# Antibody Fv substitutions against a Dreissena polymorpha pacifastin domain-containing protein

Target, a pacifastin domain-containing protein from Dreissena polymorpha (possibly a single domain of it): MLALYLKFVVPDPCAGIGGCLAIWCEGQYTPPGECCPVCPCYYKGSVYKSGDHFMDDCNNCTCGFSGDVACTEKACGGSGR

Starting Fv, heavy chain (HC) and light chain (LC): VH: DVQLQESGPSLVKPSQTLSLTCSVTGDSVSSKPWSWIRKFPGNRLEYMGYVNPGGDAYYNPSLKSRISITRDTSKNQYYLDLNSVTTEDTATYYCANDKGEYWGQGTLVTVSA VL: DIVLTQSPATLSVTPGNSVSLSCRASQSVAGFLHWYQQKSHESPRLLIKFASRLESGIPSRFSGSGSGTDFTLSINSVETEDFGMYFCQQTYGMPYTFGGGTKLEIK

The site comprised target strand residues Thr62, Cys63, Gly64 and Asp68 to Ala70, with loop residues Cys20 to Trp24, Phe65, Thr72 and Glu73. Numbering is sequential along each chain, and antibody residues are labelled HC or LC. All structures and binding outcomes were computed, and none was measured. Each mutant was built on and compared with the baseline, the best design up to that point.

## HC A57T

The predicted effect of HC A57T was negative. HC Ala57, in CDR-H2, only grazed target Ala22, and threonine added a marginal contact with target Cys20. These contacts did not explain the loss, and alanine was retained.

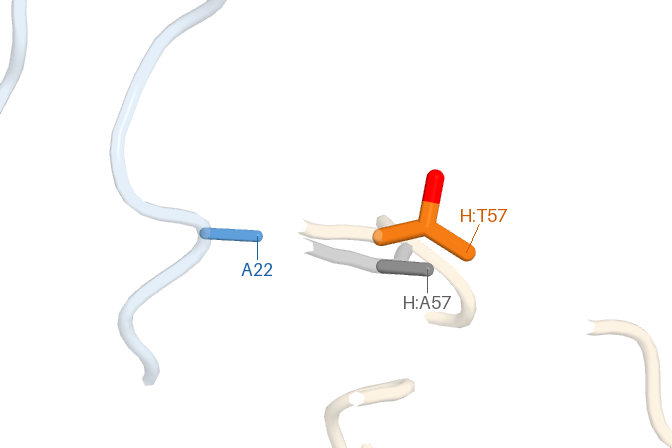
HC A57T beside target Ala22, with the old side chain gray, the new one orange and target residues blue. Only one of the repeated predictions is pictured each time, with dashes for its possible hydrogen bonds; only those that persist from model to model count as bonds in the text.

## LC F50D

LC F50D sharply decreased predicted affinity. LC Phe50, in CDR-L2, had rested against target Asp68 and Ala70, whereas the mutant could not be placed reliably. Aspartate removed a broad packing surface and probably brought a negative charge close to that of target Asp68.

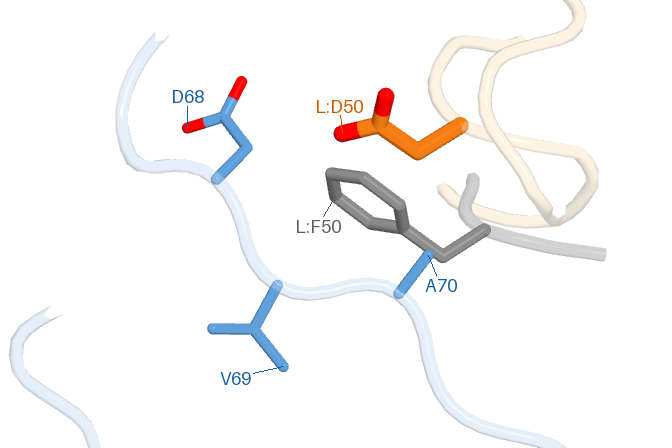
LC F50D with target Asp68, Val69 and Ala70.

## LC G31A + G93T

With LC G31A + G93T, the modelled interaction became much weaker. LC Gly31 (CDR-L1) had lightly touched target Ala70, and LC Gly93 (CDR-L3) target Phe65. The mutant's binding mode was uncertain. Added side chains may have crowded the interface or strained a loop, but neither substitution was isolated.

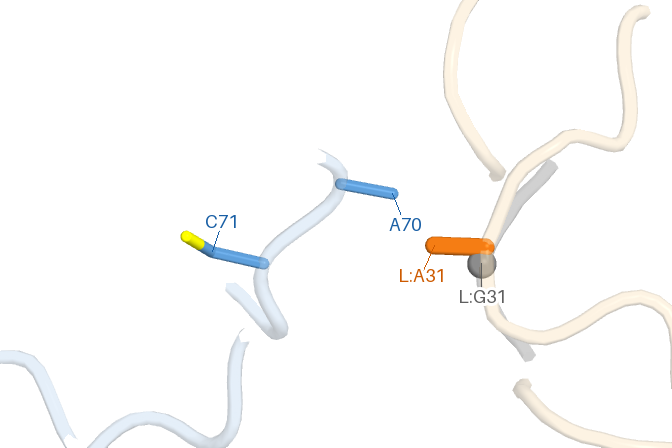
LC G31A, overlaid on the earlier design's pose, with target Ala70 and Cys71.

## HC D56E

HC D56E increased predicted affinity and became the baseline. At this CDR-H2 position, aspartate and glutamate both merely brushed target Ala22. The substitution kept the charge and lengthened the side chain by a methylene, but no new contact accounted for the gain.

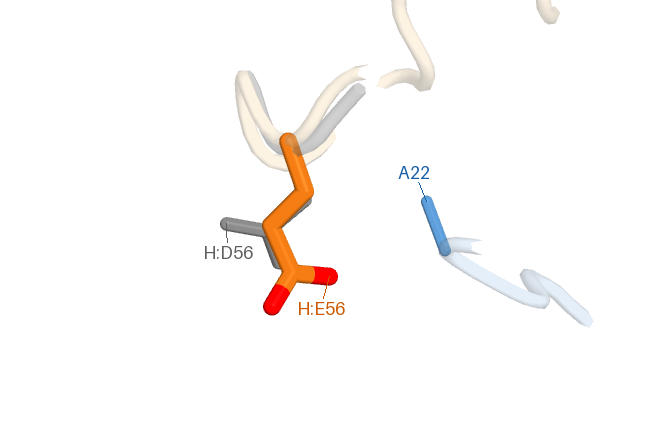
HC D56E beside target Ala22.

## LC R53Y

The predicted effect of LC R53Y was strongly negative. LC Arg53, in CDR-L2, had hydrogen-bonded to the backbone of target Val69, and the mutant lacked a dependable pose. A rigid, neutral ring was probably a poor replacement for a flexible cation near acidic target Glu73.

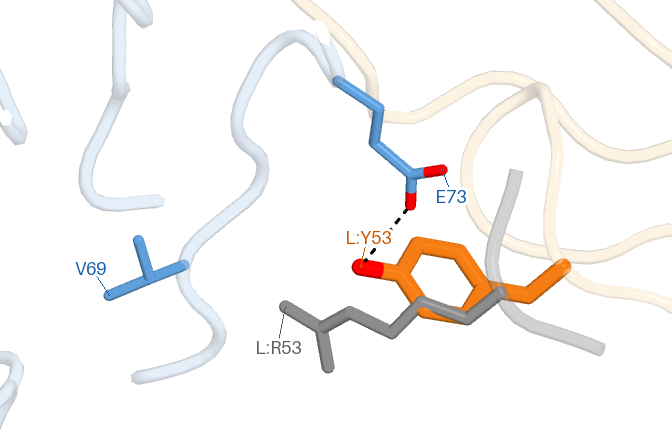
LC R53Y with target Val69 and Glu73.

## HC P33A + LC A30V

HC P33A + LC A30V weakened the modelled interaction. Neither proline nor alanine at HC position 33, in CDR-H1, contacted the target consistently. LC Val30, in CDR-L1, lay against target Thr62 as alanine had. Lost proline rigidity or added valine bulk could have been responsible, though the contacts did not distinguish them.

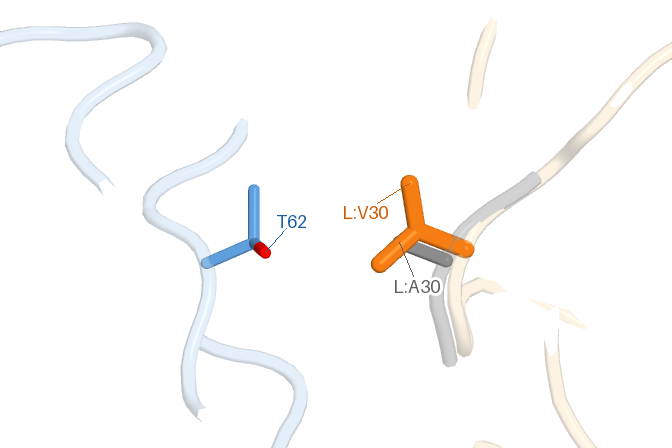
LC A30V against target Thr62.

## LC F50D with HC Glu56

On the baseline carrying HC Glu56, LC F50D again caused a large decrease in predicted affinity. The ring that had covered target Asp68 and Ala70 was gone, and no reliable pose emerged, consistent with an acid being unsuited to this surface.

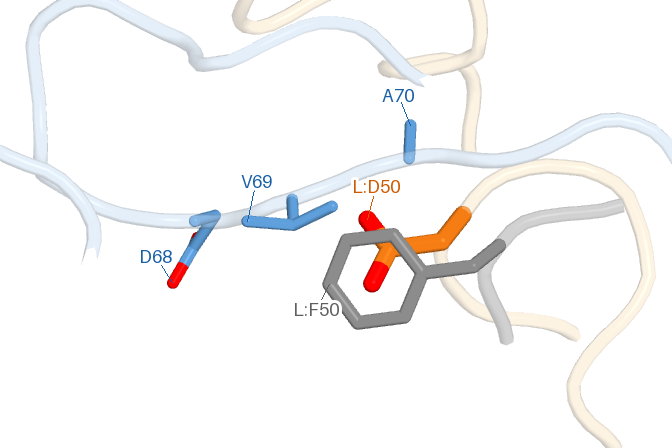
LC F50D near target Asp68, Val69 and Ala70.

## HC D98L

The modelled interaction was far weaker with HC D98L. HC Asp98, in CDR-H3, had no persistent target contact, yet the leucine mutant could not be positioned with confidence. One inference was that aspartate supported the loop presenting HC Lys99, which formed a salt bridge with target Asp68.

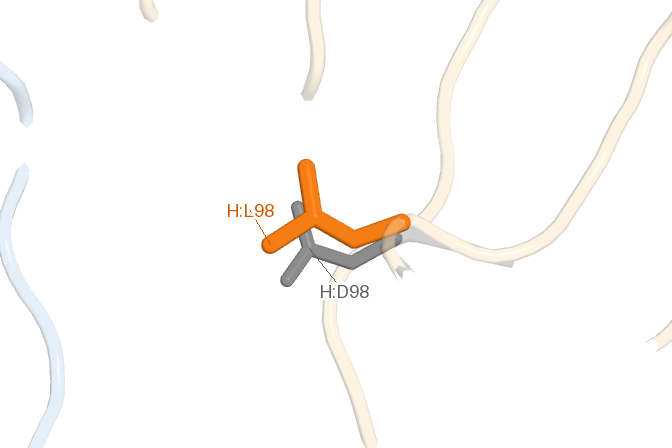
HC D98L, overlaid on the earlier design's pose, with no target residue close enough to be drawn.

## HC G54K

HC G54K had a positive predicted effect and was carried forward alongside HC D56E. HC Gly54, in CDR-H2, had made no lasting contact, while lysine reached just far enough to graze target Gln28. The long side chain may have extended the edge of the interface, although so light a contact explained little.

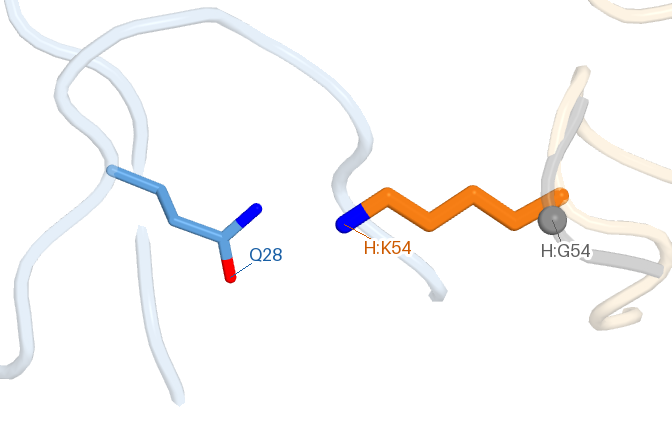
HC G54K near target Gln28.

## HC E56V + LC S52H

Predicted affinity was essentially unchanged by HC E56V + LC S52H, and the baseline stood. HC Glu56 had brushed target Ala22 and Ile23, whereas valine sat firmly against Ala22. In CDR-L2, LC Ser52 had only skimmed target Glu73. Histidine lay against that residue and hydrogen-bonded both to it and to the target Cys71 backbone. The added contacts brought no net benefit, perhaps because the substitutions offset each other or burying polar groups carried a cost.

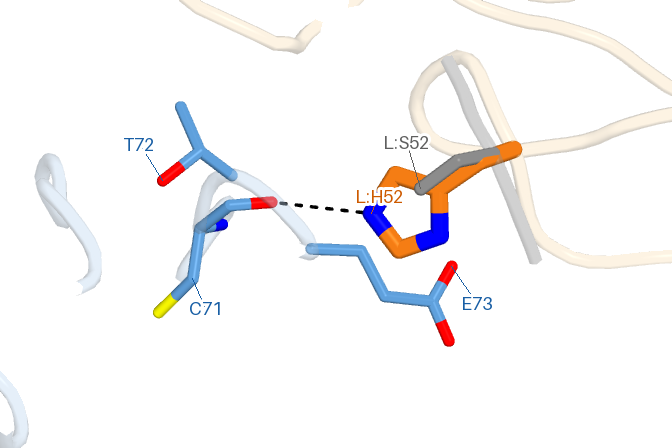
LC S52H with target Cys71, Thr72 and Glu73.

## HC Y50H + LC Y92E

HC Y50H + LC Y92E strengthened the modelled interaction, and the pair joined the baseline. HC Tyr50, in CDR-H2, had hydrogen-bonded to the target Leu21 backbone and leaned on Ala22. Histidine formed hydrogen bonds to the backbone of both. In CDR-L3, LC Tyr92 had grazed target Thr62 and Phe65, and glutamate kept only the light Phe65 contact.

Nearby, HC Asn52 gained a hydrogen bond to the target Ile23 backbone, and HC Lys54 settled against target Trp24. The smaller histidine ring may have let CDR-H2 fit this loop more closely, but the gain could not be assigned to either substitution.

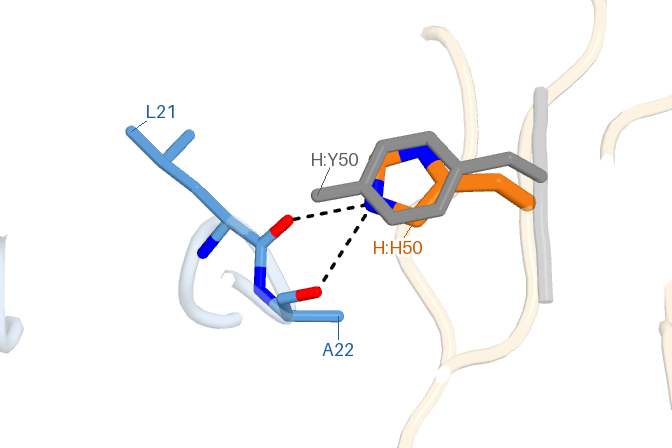
HC Y50H with target Leu21 and Ala22.

## LC F32L

Predicted affinity fell steeply with LC F32L. LC Phe32, in CDR-L1, had spanned target Thr62, Gly64, Asp68 and Ala70, and the mutant had no well-defined placement. Leucine preserved hydrophobicity but probably could not reproduce the flat ring's fit over these short side chains and the exposed backbone at Gly64.

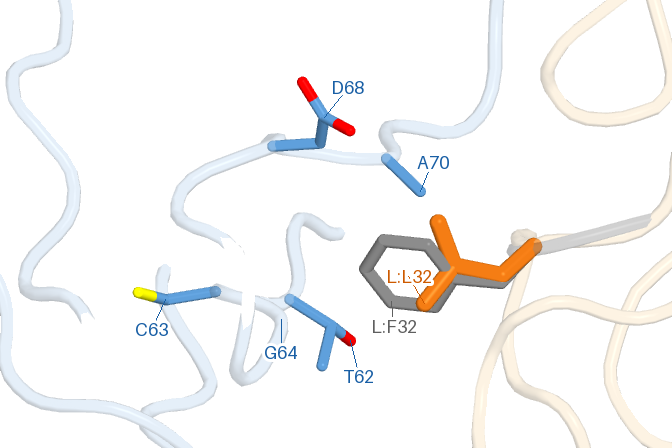
LC F32L, overlaid on the earlier design's pose, with target Thr62, Cys63, Gly64, Asp68 and Ala70.

## HC K99N + LC A30L

HC K99N + LC A30L had a large negative predicted effect. HC Lys99 had paired with target Asp68 and LC Ala30 had nestled against target Thr62, but the mutant's pose was unresolved. Neutral asparagine could not preserve the salt bridge, and leucine may have crowded Thr62. Either change could have driven the loss.

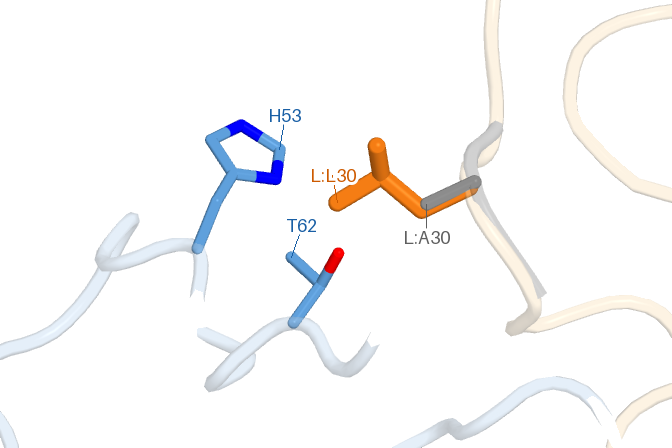
LC A30L, overlaid on the earlier design's pose, with target His53 and Thr62.

## HC S31D + LC R53K

The predicted effect of HC S31D + LC R53K was neutral, and neither was adopted. At HC position 31, in CDR-H1, serine and aspartate both lightly touched target Trp24. LC Arg53 by now formed a salt bridge with target Glu73 as well as its bond to the Val69 backbone, whereas lysine simply lay against Glu73. Together with the tyrosine result, this suggested that a long, positive side chain mattered more than those exact bonds.

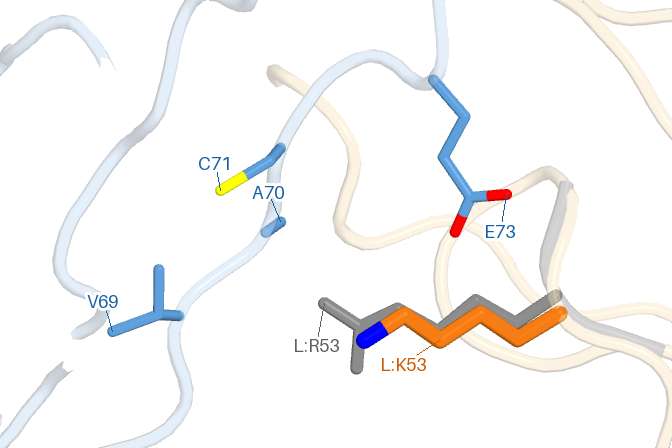
LC R53K with target Val69, Ala70, Cys71 and Glu73.

## LC G93Y

LC G93Y left the modelled interaction about as strong as before and was not kept. Tyrosine, like glycine, made only glancing contact with target Phe65. This tolerance of a large ring argued against bulk at LC position 93 as the cause of the LC G31A + G93T loss, leaving LC Ala31, threonine's branching or their combination as candidates.

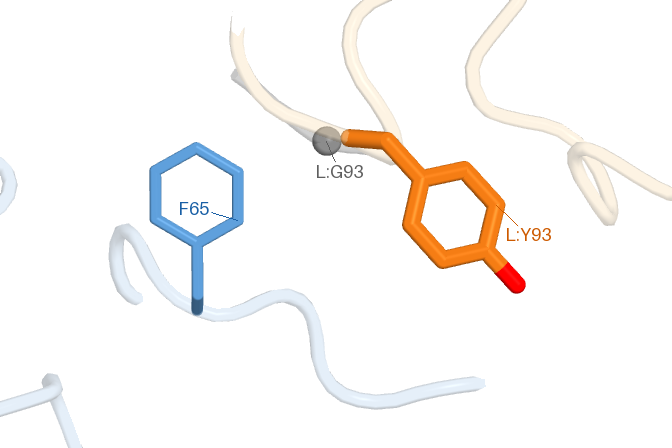
LC G93Y beside target Phe65.

## HC E56D + LC F32Y

With HC E56D + LC F32Y, predicted affinity decreased greatly. HC Glu56 had grazed target Ala22, and LC Phe32 had covered target Thr62, Gly64, Asp68 and Ala70. No trustworthy pose was obtained. The mutant reversed an earlier gain, but aspartate at HC position 56 had been compatible with the starting complex. Suspicion therefore fell on the tyrosine hydroxyl in a closely fitted site, though it was not tested alone.

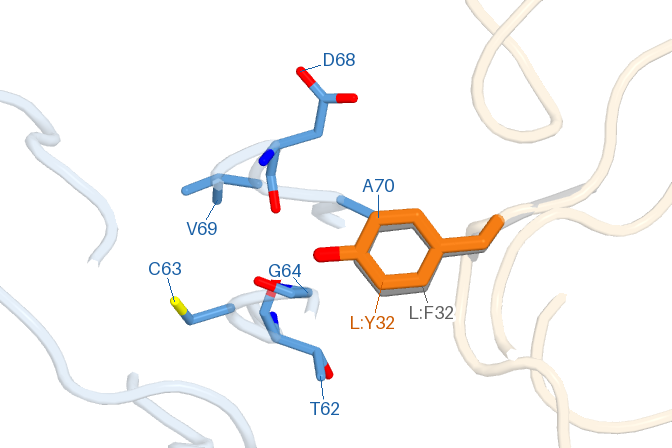
LC F32Y, overlaid on the earlier design's pose, with target Thr62, Cys63, Gly64, Asp68, Val69 and Ala70.

## Final design

The best design carried HC Y50H + G54K + D56E and LC Y92E. Its modelled interaction was much stronger than that of the starting Fv, and its interface was predicted with confidence.

Final sequence: VH: DVQLQESGPSLVKPSQTLSLTCSVTGDSVSSKPWSWIRKFPGNRLEYMGHVNPKGEAYYNPSLKSRISITRDTSKNQYYLDLNSVTTEDTATYYCANDKGEYWGQGTLVTVSA VL: DIVLTQSPATLSVTPGNSVSLSCRASQSVAGFLHWYQQKSHESPRLLIKFASRLESGIPSRFSGSGSGTDFTLSINSVETEDFGMYFCQQTEGMPYTFGGGTKLEIK

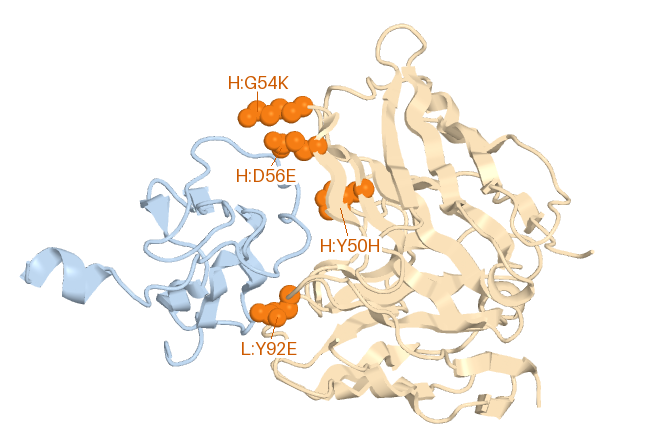
The whole final complex, with the target pale blue, the binder pale orange and side chains that differ from the start as orange spheres.

## What the predictions favored

On the target strands, the predictions favored phenylalanine at LC position 32, over Thr62, Gly64, Asp68 and Ala70, and at LC position 50, over Asp68 and Ala70. Positive side chains complemented the target's acids, with HC Lys99 at Asp68 and LC Arg53 at Glu73. LC Met94 and Tyr96 provided hydrophobic cover for target Phe65, and LC Met94 and HC Tyr58 did so for Leu21, although these were never varied.

The target loop from Leu21 to Trp24 appeared to suit compact hydrogen-bonding side chains, with HC His50 and Asn52 engaging its backbone while HC Pro33, Pro53 and Lys54 lay against Trp24. Gains came from substituting lysine at HC position 54, glutamate at HC position 56, and HC His50 together with LC Glu92.

The predictions argued against LC Asp50, Leu32 and Tyr53, and against HC Thr57 and Leu98. With less certainty, because the substitutions were paired, they also disfavored enlarging LC Ala30 or Gly31, adding a hydroxyl to LC Phe32, and replacing HC Pro33 or Lys99.